Substitutions in a nanobody directed at a bacterial ParE-like toxin domain

The site on this target, a bacterial ParE-like toxin domain-containing protein, posed a problem of mixed chemistry. Its largely helical surface placed leucines and aromatic residues beside charged and polar groups, and a partner that displaces water from such a surface must compensate for any hydrogen bonds it breaks. The binder was a nanobody (VHH) of 116 residues, with three binding loops, CDR1 to CDR3. No binding was measured, and all structures and outcomes were computed.

Target sequence: MKSETTEKFRLLFAAAPKDCQIRIRGAYRLWKKNPLHPSLRFKKVHPCLPIYSARVDLDWRAVGILEESTLIWFWVGPHQQYEALLKLLLNR

Starting design: QVQLVESGGGLVRTGGSLRLSCAASGSGFIILIVKWYRQAPGLQREWIATIVLDTPLNYASSVEGRFTGSRENEETVYLYLNNLEPEDTAVYYCEVSGIISDEPYWGQGTQVTVSS

Residues were numbered sequentially along each chain, without an antibody numbering scheme. All substitutions were in the binder, and each variant was built on the best design so far.

The first variant carried p.Gly98Gln in CDR3. The starting design had no reliable placement on the target, so no contacts could be assigned to Gly98. The predicted verdict was an improved binder, and the substitution was kept. Gln98 made a backbone hydrogen bond to target Lys8. Since that bond did not require a glutamine side chain, the benefit may have come from restricting a flexible loop in this sequence.

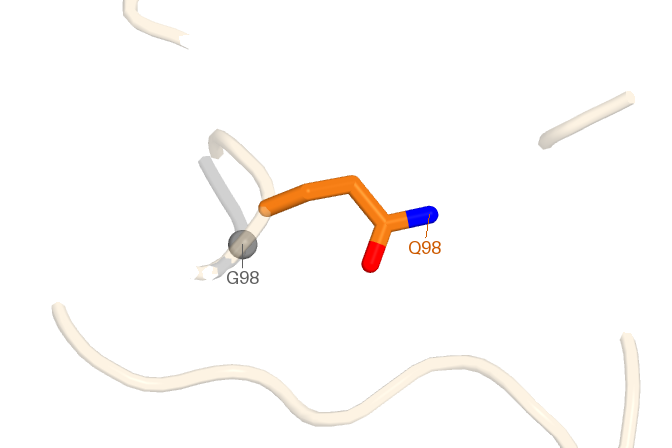
The p.Gly98Gln site, with the old side chain gray and the new one orange; target residues, blue in close-ups, were too distant to be drawn. The close-ups each come from a single predicted structure, whose polar contacts are dashed; a bond that most other predictions lack is treated as absent in the text.

The next variant combined p.Val52Ile in CDR2 with p.Ile99Pro in CDR3. Val52 had rested against target Leu12, while Ile99 had touched target Phe74 and made a backbone hydrogen bond to target Lys8. The variant was predicted to engage the target less strongly than the best design so far. It had no dependable binding position, and the loss could not be assigned to either substitution.

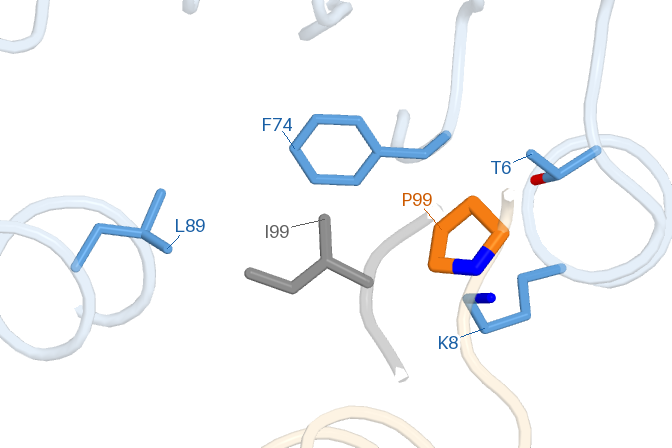
The p.Ile99Pro substitution overlaid on the earlier pose, with target Thr6, Lys8, Phe74 and Leu89.

The substitutions p.Thr55His and p.Asp102His were made together. Thr55 in CDR2 had grazed target Gln81. Asp102 in CDR3 had lain against target Thr6 and Glu7, hydrogen bonding to the glutamate's backbone despite their like charges. In the prediction, this variant performed far worse than the best design so far, and its placement was uncertain. Loss of the aspartate's hydrogen bond was a plausible cause, although His55 may also have contributed.

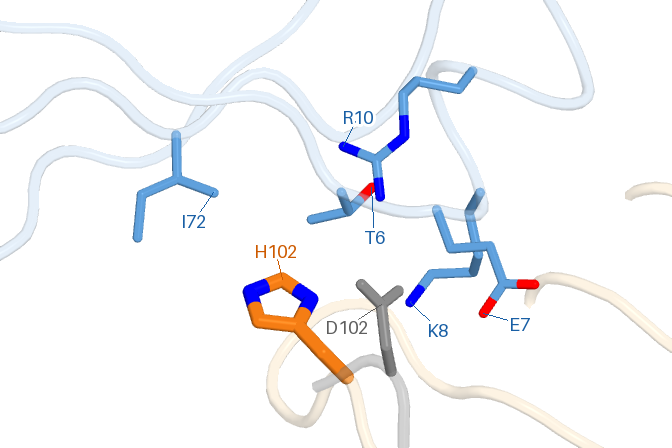
The p.Asp102His substitution overlaid on the earlier pose, near target Thr6, Glu7 and Lys8.

In CDR1, p.Ile33Pro replaced a residue that had packed against target Lys8, Leu11 and Leu12. The nanobody was expected to become a far looser partner than the best design so far. No reliable complex emerged. Proline offers less hydrophobic reach and constrains the backbone, which the loops, as then arranged, may have been unable to accommodate.

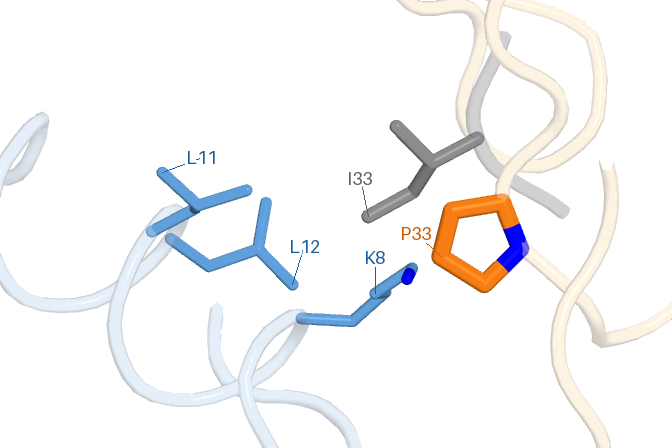
The p.Ile33Pro substitution with target Lys8, Leu11 and Leu12.

Next, p.Ile99Pro was tested alone, at the CDR3 residue that met target Phe74 and bonded through the backbone to target Lys8. Predicted binding deteriorated sharply relative to the best design so far. The variant had no settled position, suggesting that in this background proline disrupted the existing CDR3 contacts without supplying alternatives.

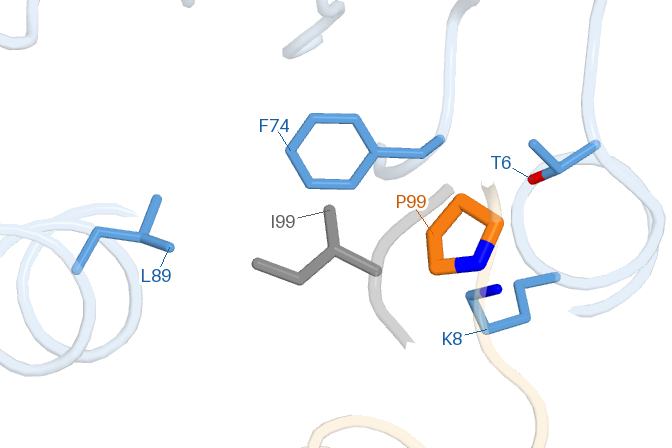
The single p.Ile99Pro substitution overlaid on the earlier pose, beside target Thr6, Lys8, Phe74 and Leu89.

A triple variant brought together p.Ile33Pro, p.Val52Ile and p.Ile99Pro. Between them, the old residues had contacted target Lys8, Leu11, Leu12 and Phe74. The computed verdict was an improvement on the best design so far, and all three were carried forward.

The nanobody shifted on the target. Pro33 lay against target Lys8 and Leu12, Ile52 reached target Leu11, Leu12 and Ala15, and Pro99 met target Leu88. Binder Ile31 gained contacts with target Gln81 and Leu85, and binder Leu32 left target Phe74 and gained target Lys8. Binder Ile30 and Leu53 parted from target Arg92 and Leu85, respectively. Each proline had been harmful alone, so the substitutions appeared to act jointly, favoring a different fit to the leucine-rich helices.

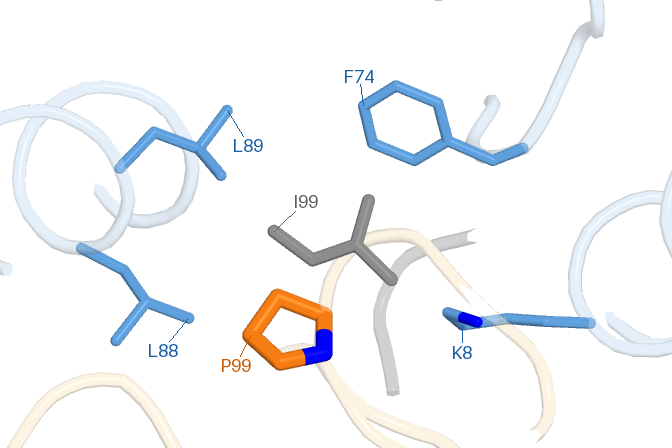
The p.Ile99Pro substitution in the triple variant, with target Lys8, Phe74, Leu88 and Leu89.

On this new background, p.Gly28Asn altered a CDR1 residue that had only brushed target Leu88. The variant was modelled as engaging the target far less strongly than the best design so far. It could not be placed with confidence, and the glycine's marginal contact did not explain so large a loss.

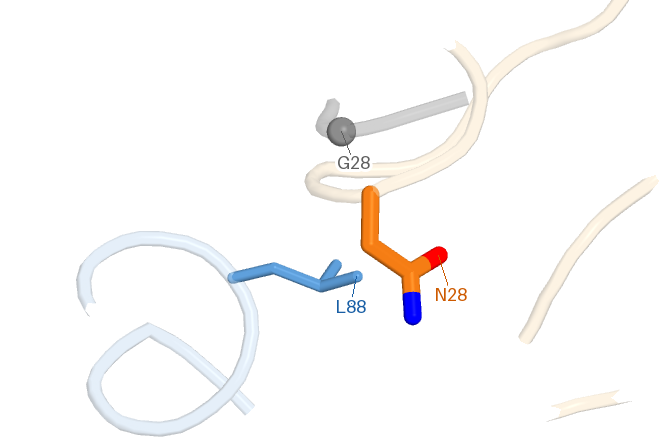
The p.Gly28Asn substitution overlaid on the earlier pose, near target Leu88.

The substitution p.Asn58Glu put a negative charge at a CDR2 position with no persistent target contact. The variant was predicted to perform on par with the best design so far and was not kept. Glu58 also found no regular partner, so the charge probably lay too far from the interface to matter.

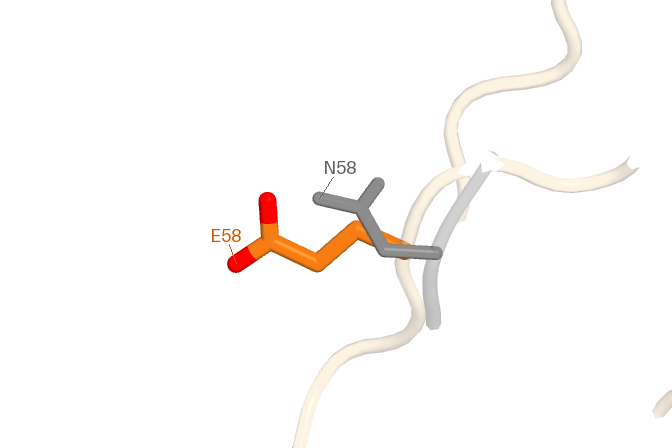
The p.Asn58Glu substitution, with no target residue near enough to be drawn.

Another variant paired p.Leu57Arg in CDR2 with p.Ser97Ala in CDR3. Leu57 had covered target Ala15, and Ser97 had hydrogen bonded to target Lys8. The pair was expected to make a much looser partner than the best design so far, and no reliable arrangement was found. Placing a charge at a nonpolar contact or removing the serine hydroxyl could each have been responsible.

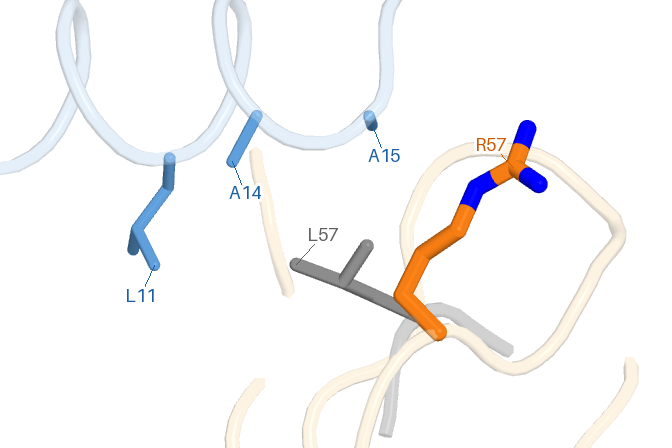
The p.Leu57Arg substitution overlaid on the earlier pose, with target Leu11, Ala14 and Ala15.

The substitutions p.Gly28Asn, p.Ile30Val and p.Asn58Glu were then combined. Gly28 had grazed target Leu88, while Ile30 in CDR1 and Asn58 had made no lasting contact. Predicted binding held roughly steady, and the best design so far was unchanged. Asn28 lightly touched target Ala84 and Leu88, Val30 and Glu58 remained without stable partners, and binder Ile52 lost target Leu12. Asparagine at position 28 was thus tolerated in this company, for reasons the contacts did not reveal.

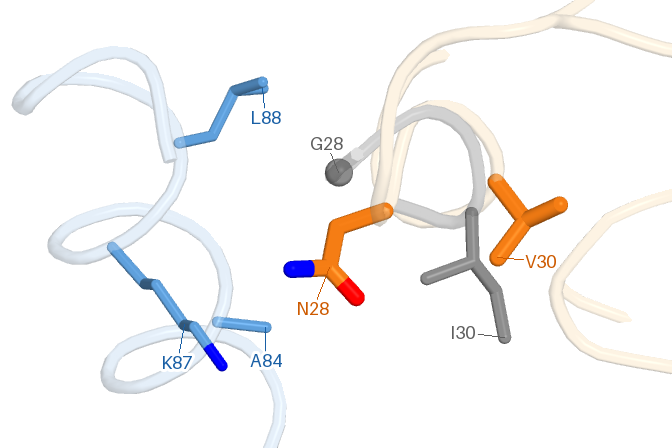
The p.Gly28Asn and p.Ile30Val substitutions with target Ala84, Lys87 and Leu88.

The following variant joined p.Gly28Asn, at the edge of target Leu88, to p.Thr55Gly, where the threonine by then had no consistent contact. The predicted verdict was a better binder than the best design so far, and both substitutions were kept. Asn28 still only brushed target Leu88, and Gly55 made no regular contact. Elsewhere, binder Asp54 gained a hydrogen bond to target Gln81 and binder Leu57 reached target Leu11. Binder Ile31 lost its packing with target Gln81, as did binder Ile52 with target Leu11 and Leu12. Since p.Gly28Asn alone had been harmful, Gly55 made the difference in its presence, perhaps by letting CDR2 settle into a new shape.

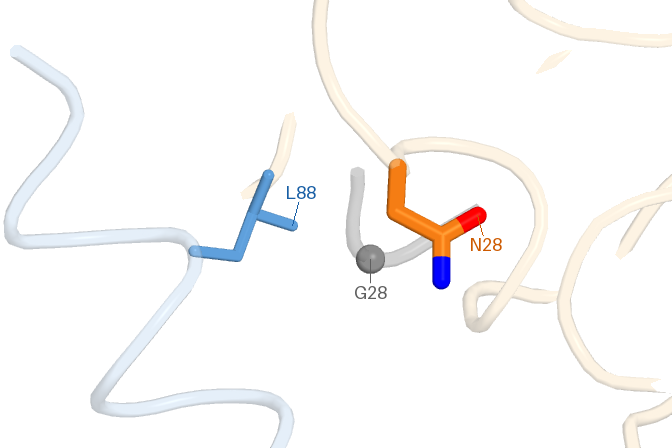
The p.Gly28Asn substitution beside target Leu88.

Two acidic residues were introduced by p.Leu32Asp and p.Ser101Glu. Leu32 in CDR1 had touched both target Lys8 and Leu88, and Ser101 in CDR3 had made a backbone hydrogen bond to that lysine. The variant was computed to perform far worse than the best design so far, with no dependable placement. Burying a carboxylate beside leucine may have outweighed any attraction to the lysine, though the two substitutions were not separated.

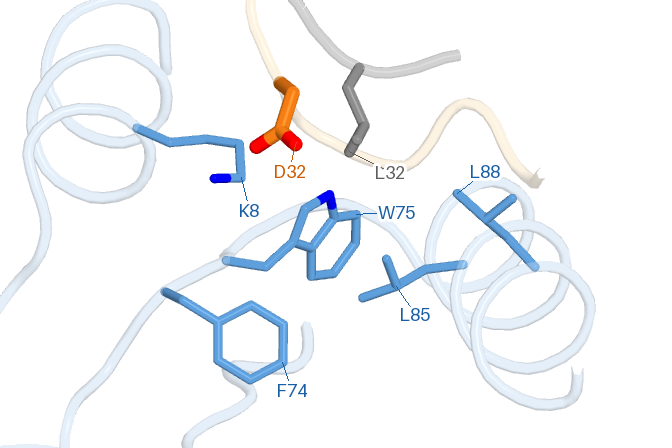
The p.Leu32Asp substitution overlaid on the earlier pose, among target Lys8, Phe74, Trp75, Leu85 and Leu88.

In CDR1, p.Phe29His replaced a ring that had rested on target Leu88. The nanobody was predicted to be a far looser partner than the best design so far. Its position became uncertain, probably because the more polar histidine was a poor match for a leucine surface.

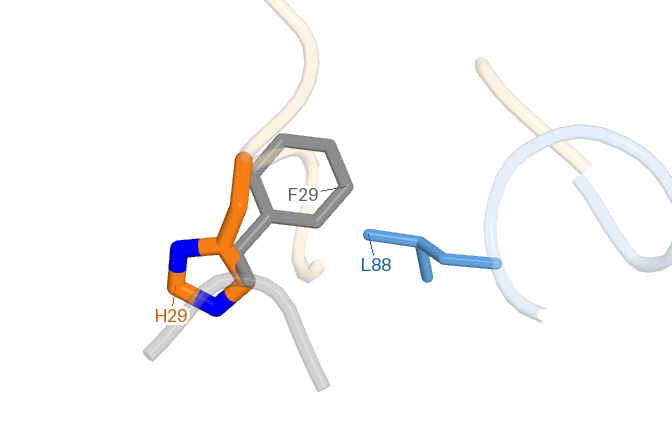
The p.Phe29His substitution with target Leu88.

The same contact with target Leu88 was altered by p.Phe29Leu, together with p.Gln98Gly, which restored the starting residue at a position that bonded through the backbone to target Lys8. Predicted binding improved over the best design so far, and both were carried forward. Leu29 kept the packing and Gly98 kept the hydrogen bond. Position 29 therefore seemed to need a nonpolar side chain, aromatic or not, and the glutamine had become dispensable. The unchanged contacts did not explain the gain or show which substitution supplied it.

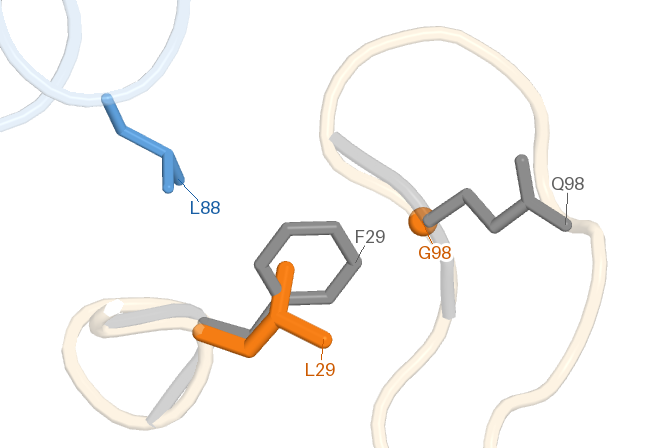
The p.Gln98Gly and p.Phe29Leu substitutions, with target Leu88.

Positive charges were added by p.Ile31Lys in CDR1 and p.Thr50Arg in CDR2. Ile31 had lain against target Ala84 and Leu88, and Thr50 had grazed target Leu11. The modelled verdict was a binder severely impaired relative to the best design so far. Lys31 retained only a glancing contact with target Ala84. Arg50 packed against target Leu11 and binder Pro56 gained target Ala15, but binder Leu57 lost that alanine and binder Leu32 lost target Leu88. Reduced nonpolar coverage of target Leu88 was a likely cause, though either substitution could have contributed.

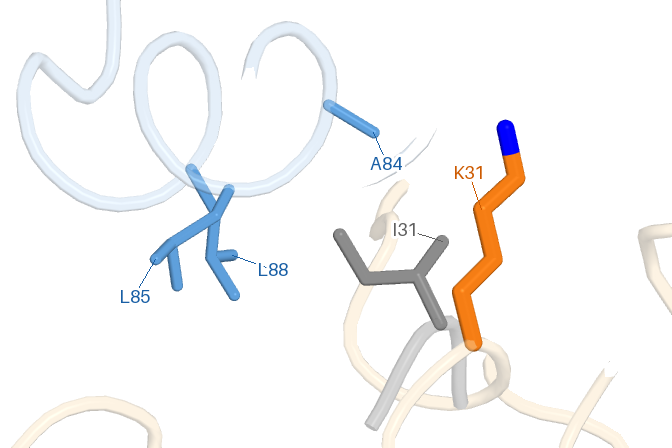
The p.Ile31Lys substitution with target Ala84, Leu85 and Leu88.

The single substitution p.Asp102Ser removed a CDR3 carboxylate. Asp102 had hydrogen bonded to the backbone of target Glu7 and Lys8, formed a salt bridge with the lysine, and sat against the like-charged glutamate. The variant was predicted to engage the target far less strongly than the best design so far. Ser102 held no lasting contact, implying that the aspartate's bonds were worth considerably more than the nearby repulsion cost.

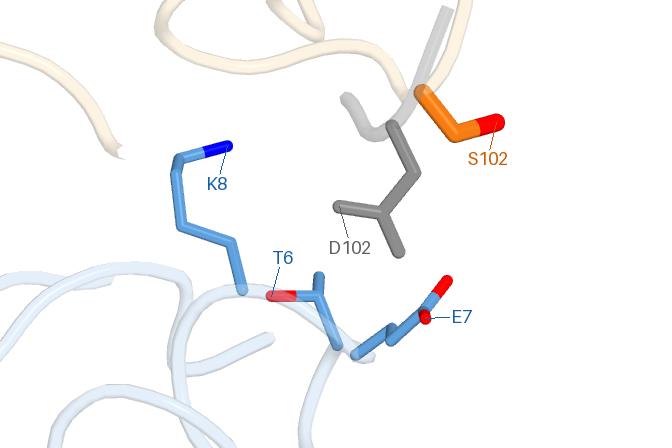
The p.Asp102Ser substitution with target Thr6, Glu7 and Lys8.

A variant spanning all three loops carried p.Leu32Val, p.Ile52Val and p.Asp102Ala. Leu32 had packed against target Lys8 and Leu88, Ile52 had brushed target Leu11 and Ala15, and Asp102 had bonded to target Glu7 and Lys8. The variant was expected to perform far worse than the best design so far, and it could not be reliably positioned. Loss of the carboxylate may have sufficed, given the serine result, but the two shortened hydrophobic side chains could have added to the damage.

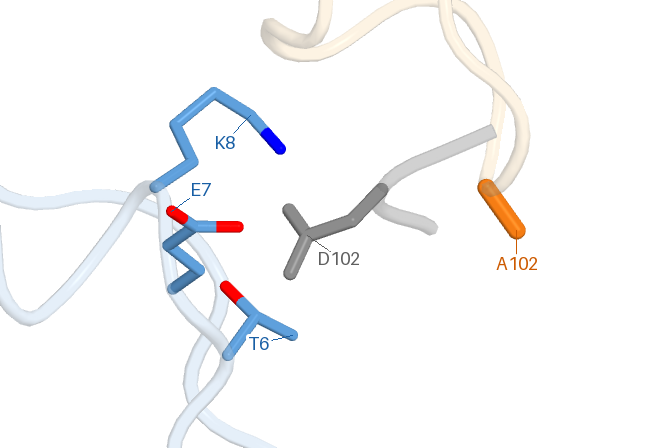
The p.Asp102Ala substitution overlaid on the earlier pose, with target Thr6, Glu7 and Lys8.

The pair p.Leu53Ala and p.Asp102Glu shortened a CDR2 residue resting on target Gln81 and lengthened the acid bonded to target Glu7 and Lys8. In the prediction, the variant performed worse than the best design so far. Ala53 still touched target Gln81. Glu102 kept the salt bridge with target Lys8 and the bond to the backbone of target Glu7, whose charge remained close. It gained a hydrogen bond to target Thr6 but lost the one to the lysine's backbone. Retaining the charge may have limited the harm, with the remaining loss due to the longer acid, the smaller residue at position 53, or both.

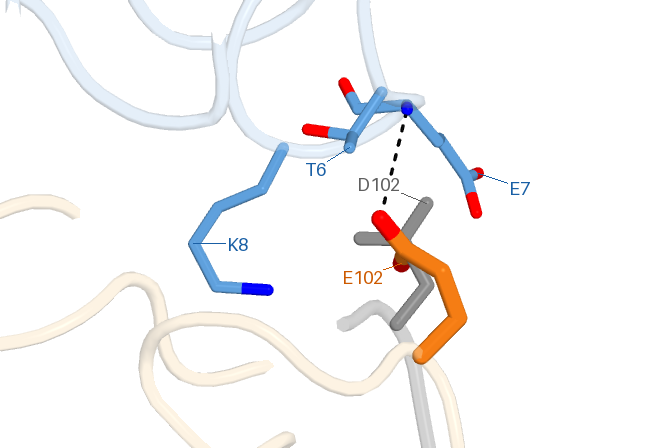
The p.Asp102Glu substitution with target Thr6, Glu7 and Lys8.

The best design overall carried p.Gly28Asn, p.Phe29Leu, p.Ile33Pro, p.Val52Ile, p.Thr55Gly and p.Ile99Pro, with position 98 returned to glycine. It was predicted to bind far better than the starting design, and its interface was modelled with confidence.

Final design: QVQLVESGGGLVRTGGSLRLSCAASGSNLIILPVKWYRQAPGLQREWIATIILDGPLNYASSVEGRFTGSRENEETVYLYLNNLEPEDTAVYYCEVSGPISDEPYWGQGTQVTVSS

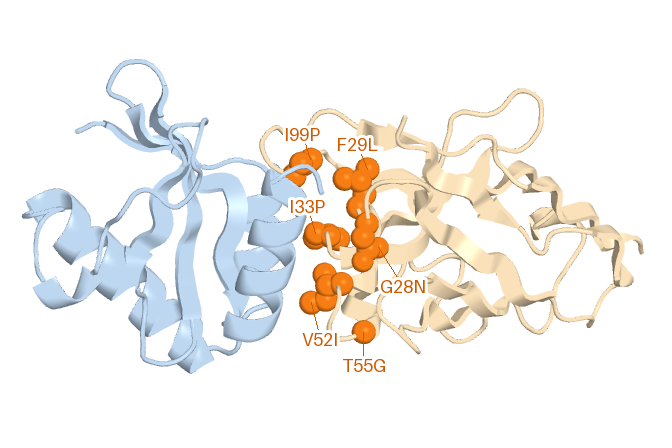
The whole final complex, with the target pale blue, the binder pale orange and side chains that differ from the start shown as orange spheres.

Overall, the predictions favored nonpolar side chains over the target's helices. Binder Leu29, Ile31 and Leu32 converged on target Leu88, binder Pro33 covered target Lys8, Leu11 and Leu12, and binder Leu57 covered target Leu11 and Ala15. In CDR3, Pro99 and Ile100 met target Leu89, and the isoleucine also reached target Ile65 and Phe74. The best-supported polar requirement was an acid at binder position 102, with aspartate able to pair with target Lys8 and bond to the adjacent backbone. Further links, from binder Lys35 to target Glu7, binder Asp54 to target Gln81 and the backbone at binder Gly98 to target Lys8, completed the interface.

The predictions disfavored removing the carboxylate at binder position 102, and variants with polar or charged residues at binder positions 29, 31, 32 or 57, although of those four only position 29 was tested alone. They favored the prolines at binder positions 33 and 99 only as part of a set with Ile52, and argued against introducing either proline by itself.